The target is a carboxymuconolactone decarboxylase family protein from Hyphomicrobiales.

Target sequence: MSDADDRQARGRRTLSEYHGRPGEEVIERLGRISPDFARQLVDYCFGDVYCRPGLDRRSRQVATIAALAALGNAEGQLKWHVRGGLNIGLSREEIVEILMQMAIYGGFPAAVRALIAAQEVFDEIDIGGEEAARQDDA

Starting antibody Fv, numbered sequentially along each chain: VH: QVQLQQSGPELVKPGASVKISCKASGYDFTSRAISWVKQRPGEGPEWIGRIHPRKGKTSSTGKFKDKATLTADKSSNTAYIHLSSLTSEDSAVYFCARPHDVGALKYWGQGTTLTVSS VL: DIQMTQSPASLSASVGEAVTITCRLSENVDFGLAWYQQKQGKSPQLLVYRASLATEGVPSRFSGSGSGTQFSLKINSLQPEDFGTYYCQHYYKSPLTFGGGTKLEIK

The predicted pose of the binder on its target:
Amino acid sequence: MSDADDRQARGRRTLSEYHGRPGEEVIERLGRISPDFARQLVDYCFGDVYCRPGLDRRSRQVATIAALAALGNAEGQLKWHVRGGLNIGLSREEIVEILMQMAIYGGFPAAVRALIAAQEVFDEIDIGGEEAARQDDA
Amino acid sequence: QVQLQQSGPELVKPGASVKISCKASGYDFTSRAISWVKQRPGEGPEWIGRIHPRKGKTSSTGKFKDKATLTADKSSNTAYIHLSSLTSEDSAVYFCARPHDVGALKYWGQGTTLTVSS
Amino acid sequence: DIQMTQSPASLSASVGEAVTITCRLSENVDFGLAWYQQKQGKSPQLLVYRASLATEGVPSRFSGSGSGTQFSLKINSLQPEDFGTYYCQHYYKSPLTFGGGTKLEIK
């Protein structure tokens, strides 16, 4: 009861800090499909895992970007989390270094796709600012 | 190492035009937009607009739409602002600035003082 | 255009004191807000972006907070070099706008 309310509030706050209004819009879209799944996603990912003290936010975002790049099939989520990385203080240089490293583990095709996707995020920010970046789908 | 070097002061008559330059060094000129900011004496800064050198795309505050034209020359790594039909209201310091990793303006030119007097 | 109201317009404080400057906006900008310091005759210098992230080299006594339409910049343990004018600025959408400024004098 109190714990469940704290978890949800923490998850919504964390989601907002990483992704802002675009992140909230994705959760709203998922909520129209399944309110339970949308709540579980926010609670588990942003309320629980991302808030555990054993790894700081920067390191978690590095791991997330690396995992999505190496998977090679989650470009939408990758772009979302590249944006999230910038929002919590990762540099563009750091993001590029992460993605280049994934050529070792995900192969050059995955790394090339990831680098191009990151460039698209950077261009969106440079041309349209924070609002234009909201056009990315999760 | 990132540097934005602006052209020198301008003294011009009302009705004339002026072109202020901003030469970039220490980074890939095409990798970031360049913003222009106006600051009248005793007032806060006012954003004029920006240009992305790679694609030539611009955006600007509506009040500057017919006053300021932004261009960029990739071969010389230089951005320009062209101000037309000058009046005393255009007397100000003009800055060029480049964003950080997000849209906040991290790197600034030294400013160019424009004086419009009759 | 997003209107920005900065307060106070001016203030004086002694070395070692803490001050807080606030910025209120007419529209929600999420975390798309920056704080600048400007010395007389110089270009603005970025202190804080994304509402709370300090720029490289900015002393830890500077801290930003807030989101949406209400933001603050706090300067703890003021130093003589902190005098100048402070501006908030959103970069959420075009056009970008600045606050009216807060002139800080150190006694």

The structures and binding effects described here may be plausible, but all are computed rather than measured.

## Candidate 1

What do heavy R32D/H52I and light L53Y/Y92G do to the starting design?

Prediction: The modelled interaction gets much weaker. Originally, heavy R32 lies against target R92, heavy H52 against D126 and I127, and light L53 against I88, while light Y92 hydrogen-bonds to target E130, E131 and R134. The edited antibody cannot be placed reliably, so the cause is unclear.

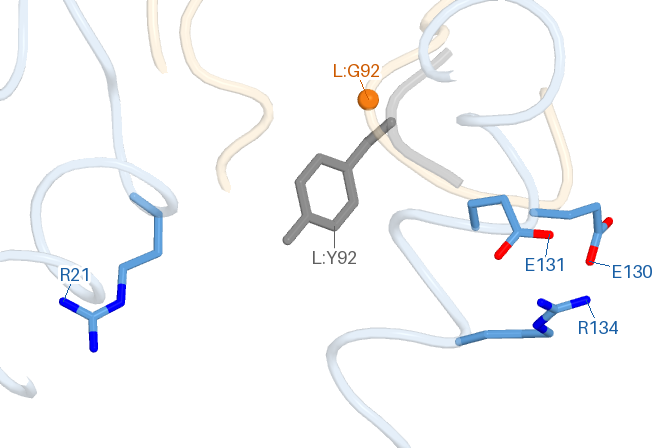
Light Y92G near target E130, E131 and R134, with the old side chain gray, the new residue orange and the target blue. Dashes in these pictures mark polar contacts in a single prediction; the description keeps to bonds found in a majority of the models.

## Candidate 2

How does heavy R50Q fare alongside light Y49H?

Prediction: This pair weakens the modelled interaction. Heavy R50 hydrogen-bonds to the backbone of target I127, which the shorter glutamine only grazes. Light H49 loses the tyrosine's faint contact with target G89, and light Y91 and Y92 lose contacts with target E130. Either edit could be responsible.

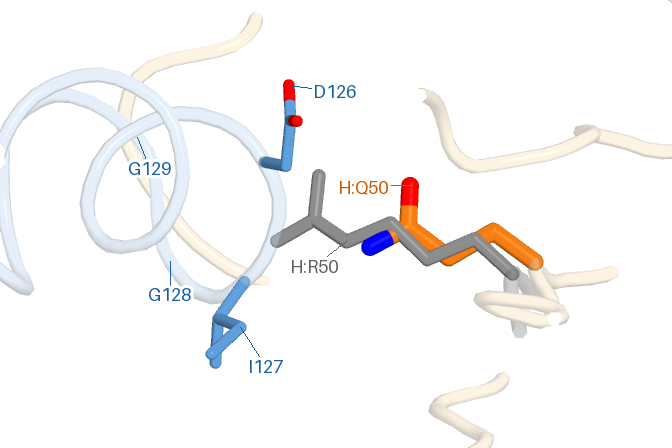
Heavy R50Q beside target D126 and I127.

## Candidate 3

What follows from heavy K57Q/D101T with light F31L/Y91L?

Prediction: The modelled interaction is weaker than at the start. Heavy T101 keeps its backbone bond to target R92 but loses the aspartate's side-chain bond, and light L31 no longer reaches target S16. These losses may outweigh heavy Q57's new packing against target I127. The backbone bond to target E130 merely shifts from light Y92 to L91.

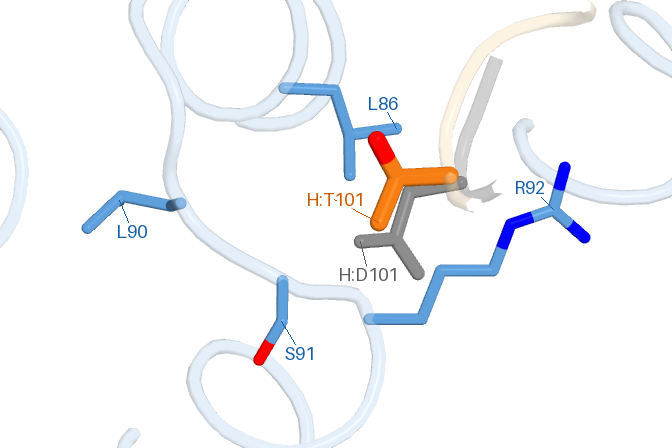
Heavy D101T beside target S91 and R92.

## Candidate 4

Do heavy R32S and light F31Y/Y92V/K93F help or hurt?

Prediction: They make the modelled interaction weaker. Heavy S32 removes a positive charge near target R92, light Y31 preserves the old packing, and light F93 reaches target R134. However, light V92 gives up the tyrosine's contacts with target E130 and R134, a plausible source of the decline.

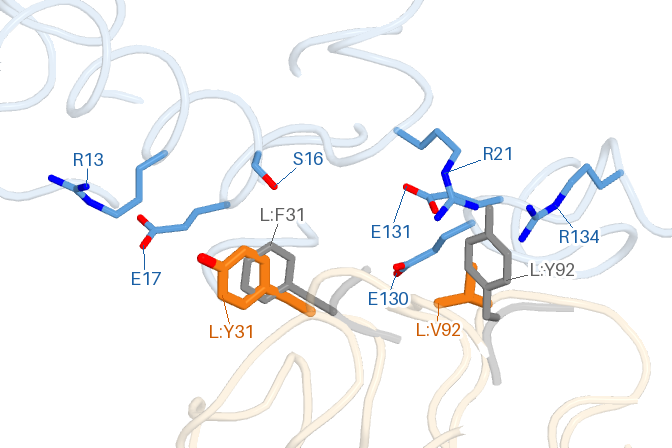
Light F31Y/Y92V with target S16, E17, E130, E131 and R134.

## Candidate 5

What happens with heavy A33S/D101N?

Prediction: The modelled interaction gets stronger, and this becomes the running best. Heavy N101 has nearly the shape of aspartate and keeps both the side-chain and backbone bonds with target R92, so a negative charge seems unnecessary. Heavy S33, like alanine, only brushes target D126. Elsewhere, heavy R32 gains a salt bridge to target E93, and heavy R50 a bond to the target D126 backbone. Neither edit can be credited alone.

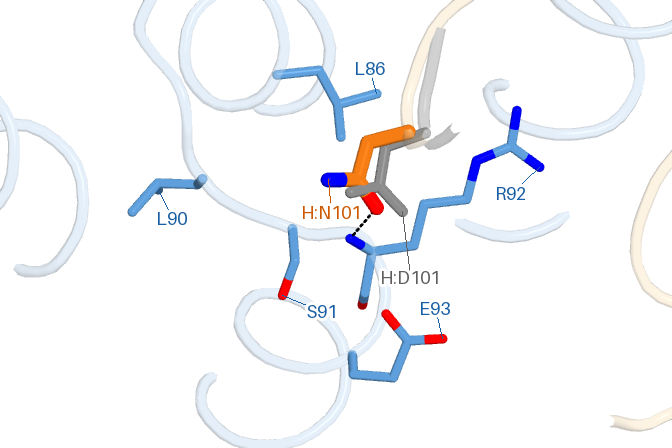
Heavy D101N beside target S91, R92 and E93.

## Candidate 6

How does the running best respond to heavy R50F/P53L and light Y91W/L96W?

Prediction: Its modelled interaction strengthens, and all four edits are carried forward. Heavy F50 trades hydrogen bonds to the target backbone for packing against I127. Light W96 covers target I127, G128 and G129, where leucine made no lasting contact. Glycines leave the backbone exposed, which probably suits a broad, flat ring. Light W91 gains a backbone bond with target E130, while heavy L53 stays out of the interface.

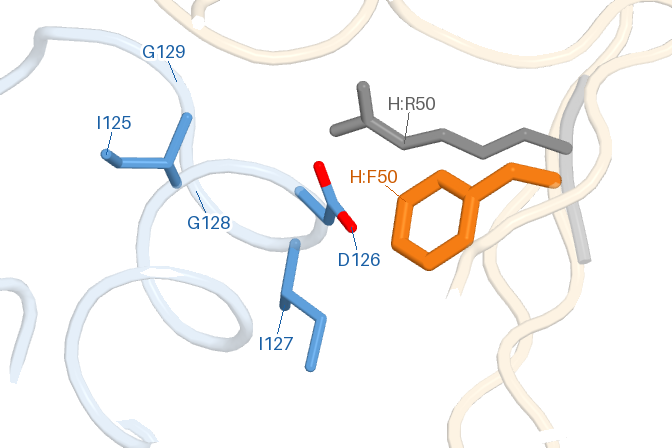
Heavy R50F beside target D126, I127 and G128.

## Candidate 7

Where do heavy R32E/R54Y/K57V and light G32H lead?

Prediction: To a far weaker modelled interaction, with no dependable structure to inspect. In the running best, heavy R32 and R54 form salt bridges with target D126 and D123, heavy K57 rests on target I127, and the light G32 backbone bonds to target E130. Removing positive charges beside this acidic stretch is a likely cost, and histidine may crowd the glycine's site.

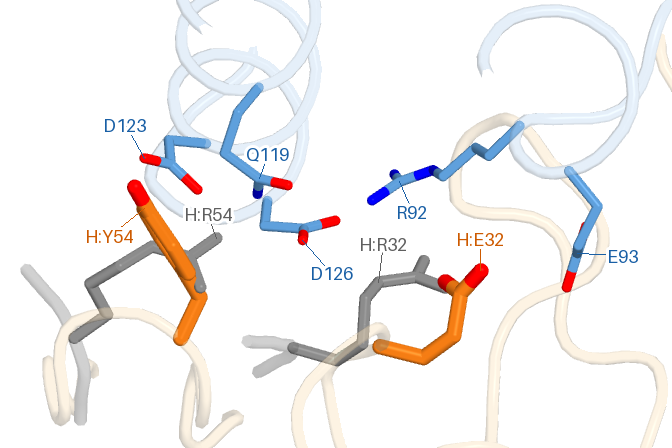
Heavy R32E/R54Y with target R92, D123 and D126.

## Candidate 8

What is the effect of heavy S31N/V102N with light Y92R/K93N?

Prediction: The modelled interaction weakens. Heavy N102 gains a hydrogen bond to target N87 but loses valine's hydrophobic contact with I125. Light R92 exchanges the tyrosine's packing for a salt bridge to target E131, bringing its charge close to target R134. Heavy N31 remains peripheral, and light N93 still touches target E131. The new polar contacts may not repay the lost packing.

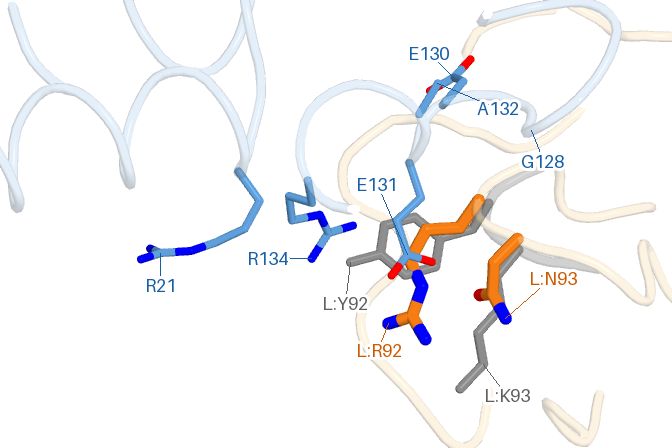
Light Y92R/K93N beside target E130, E131 and R134.

## Candidate 9

How do heavy H52S/N101D and light F31Y/W96L compare with the running best?

Prediction: They leave the modelled interaction much weaker. Light L96 no longer covers target I127 through G129, and heavy S52 scarcely reaches the I127 that histidine lay against. Heavy D101 and light Y31 keep their predecessors' contacts, so the lost rings are the more evident suspects.

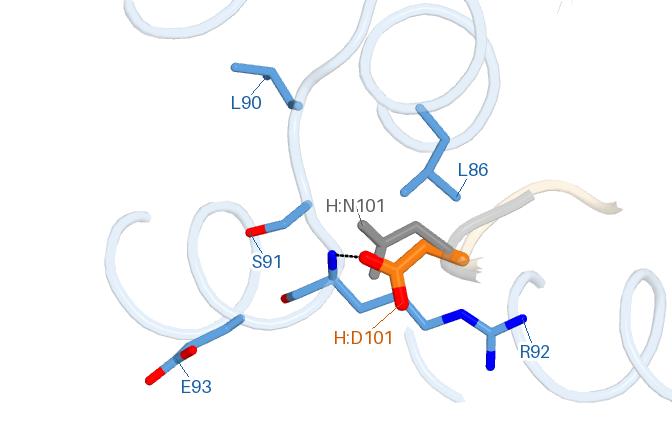
Heavy N101D beside target S91, R92 and E93.

## Candidate 10

What if heavy N101R is combined with light D30G/Y92I/W96T?

Prediction: A much weaker modelled interaction results, and the antibody's placement is uncertain. The edits replace heavy N101, bonded to target R92, light D30, bonded to target R21, and the light-chain rings covering target I127 through E131. Charge repulsion from target R92 and lost aromatic packing could both contribute.

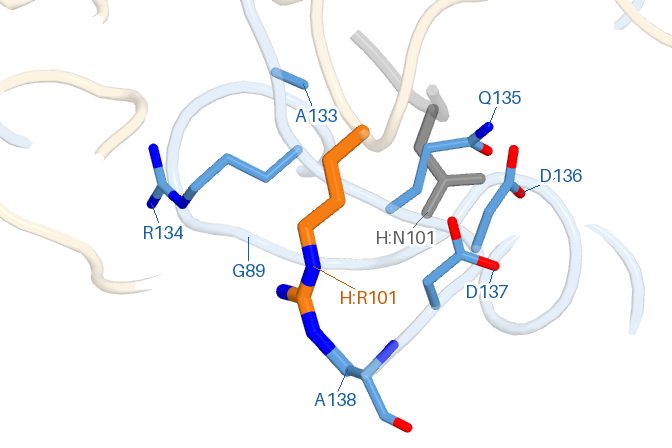
Heavy N101R with target G89 and A133 through A138.

## Candidate 11

Which way do heavy N101T and light D30E move the design?

Prediction: Toward a weaker modelled interaction. Threonine at heavy 101 again lacks the side-chain bond to the target R92 backbone, suggesting that asparagine's reach matters. Light E30 swaps a bond to the target R21 backbone for one to S16, and sits near the like-charged target E24.

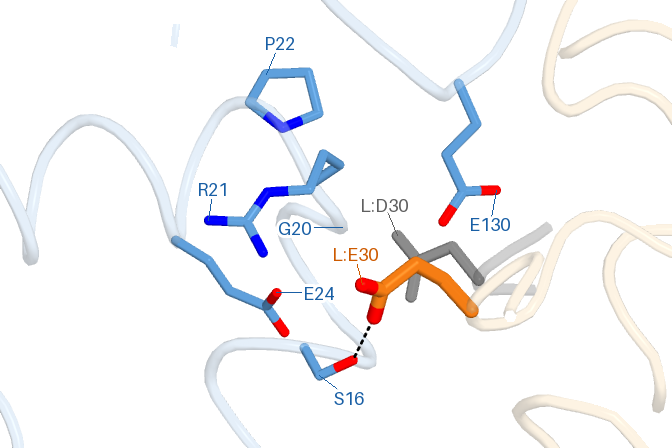
Light D30E near target S16, R21 and E24.

## Candidate 12

What comes of heavy D28T with light D30G?

Prediction: The modelled interaction is essentially unchanged, and the running best stays. Neither residue at heavy 28 engages the target. Light G30 loses the aspartate's bond to target R21 but also removes a negative charge near target E130, while light N28 and Y92 settle against target R21. These effects may cancel.

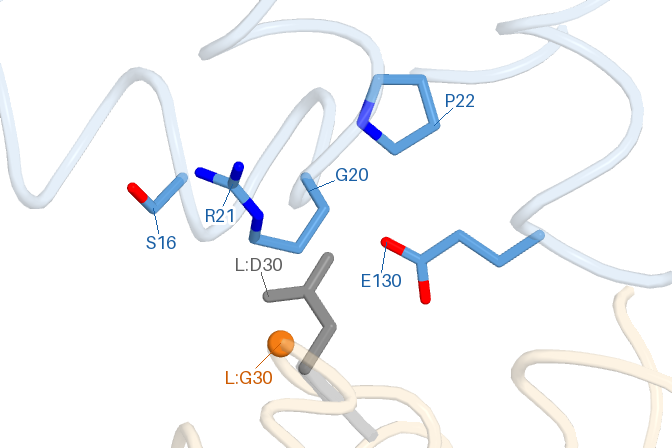
Light D30G near target G20, R21 and E130.

## Candidate 13

How does heavy A104G fare with light D30G/G32A/S94G?

Prediction: The modelled interaction grows stronger, making this the running best. Light A32 packs against target E130, where glycine offered a backbone bond. Light G30 again largely releases target R21, which light N28 and Y92 contact instead, N28 now adding a backbone bond. Heavy 104 and light 94 make no lasting target contact before or after. Since light D30G appeared in a neutral candidate, alanine's methyl group is a plausible contributor, though it is not tested alone.

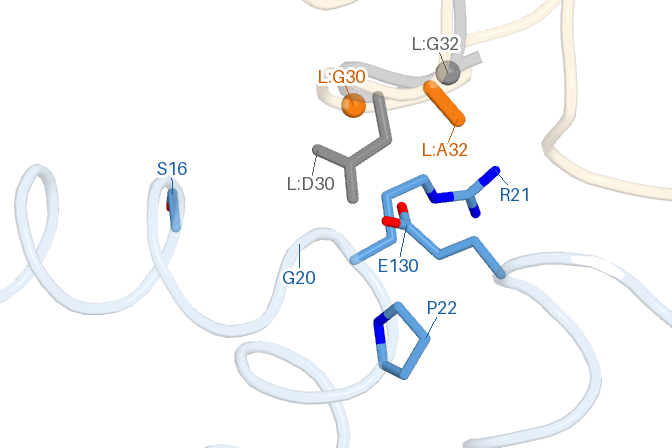
Light D30G/G32A near target R21 and E130.

## Candidate 14

What do heavy S31D and light Y49A change?

Prediction: The modelled interaction weakens sharply. Heavy D31, like serine, only skims target D123 and D126, and light A49 loses slight contacts with target L86 and G89. These contacts hardly explain so large a drop. Charge repulsion or lost support from the framework tyrosine might, and heavy N101 does lose its bond to the target R92 backbone.

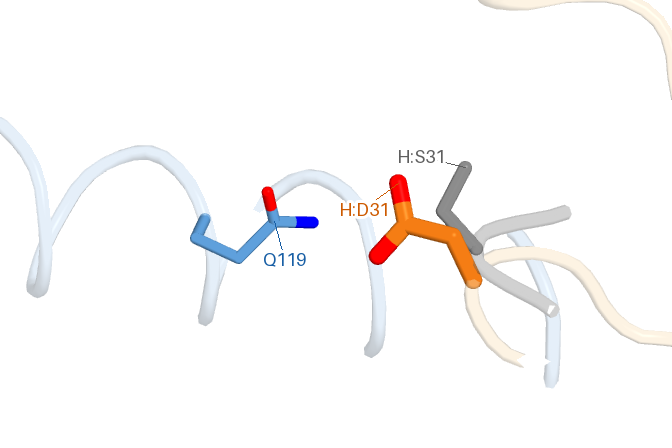
Heavy S31D with target Q119.

## What the target wants

Candidate 13 is the overall best, with a modelled interaction far stronger than the start's. It carries heavy A33S/R50F/P53L/D101N/A104G and light D30G/G32A/Y91W/S94G/L96W.

Final sequence: VH: QVQLQQSGPELVKPGASVKISCKASGYDFTSRSISWVKQRPGEGPEWIGFIHLRKGKTSSTGKFKDKATLTADKSSNTAYIHLSSLTSEDSAVYFCARPHNVGGLKYWGQGTTLTVSS VL: DIQMTQSPASLSASVGEAVTITCRLSENVGFALAWYQQKQGKSPQLLVYRASLATEGVPSRFSGSGSGTQFSLKINSLQPEDFGTYYCQHWYKGPWTFGGGTKLEIK

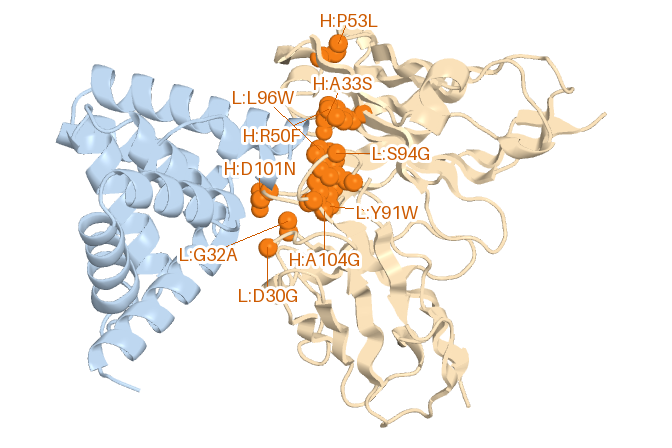
The whole final complex, with the target pale blue, the binder pale orange and side chains that differ from the start as orange spheres.

The predictions favor rings around target I127 through E131: heavy F50 and H52 and light W96 for packing, and light W91 and Y92, whose backbones bond to the target's. They favor positive partners for the acidic residues, with heavy R32, heavy R54 and light R50 facing target D126, D123 and E130 respectively. They also favor asparagine at heavy 101 for the target R92 backbone, hydrophobic valine at heavy 102 against target L86 and I125, and small residues at light 30 and 32.

The predictions disfavor trimming those rings, replacing light Y49, making the heavy loops more negative near target D123 and D126, and putting threonine or arginine at heavy 101. Because every candidate combines edits, each preference for a single position remains an inference.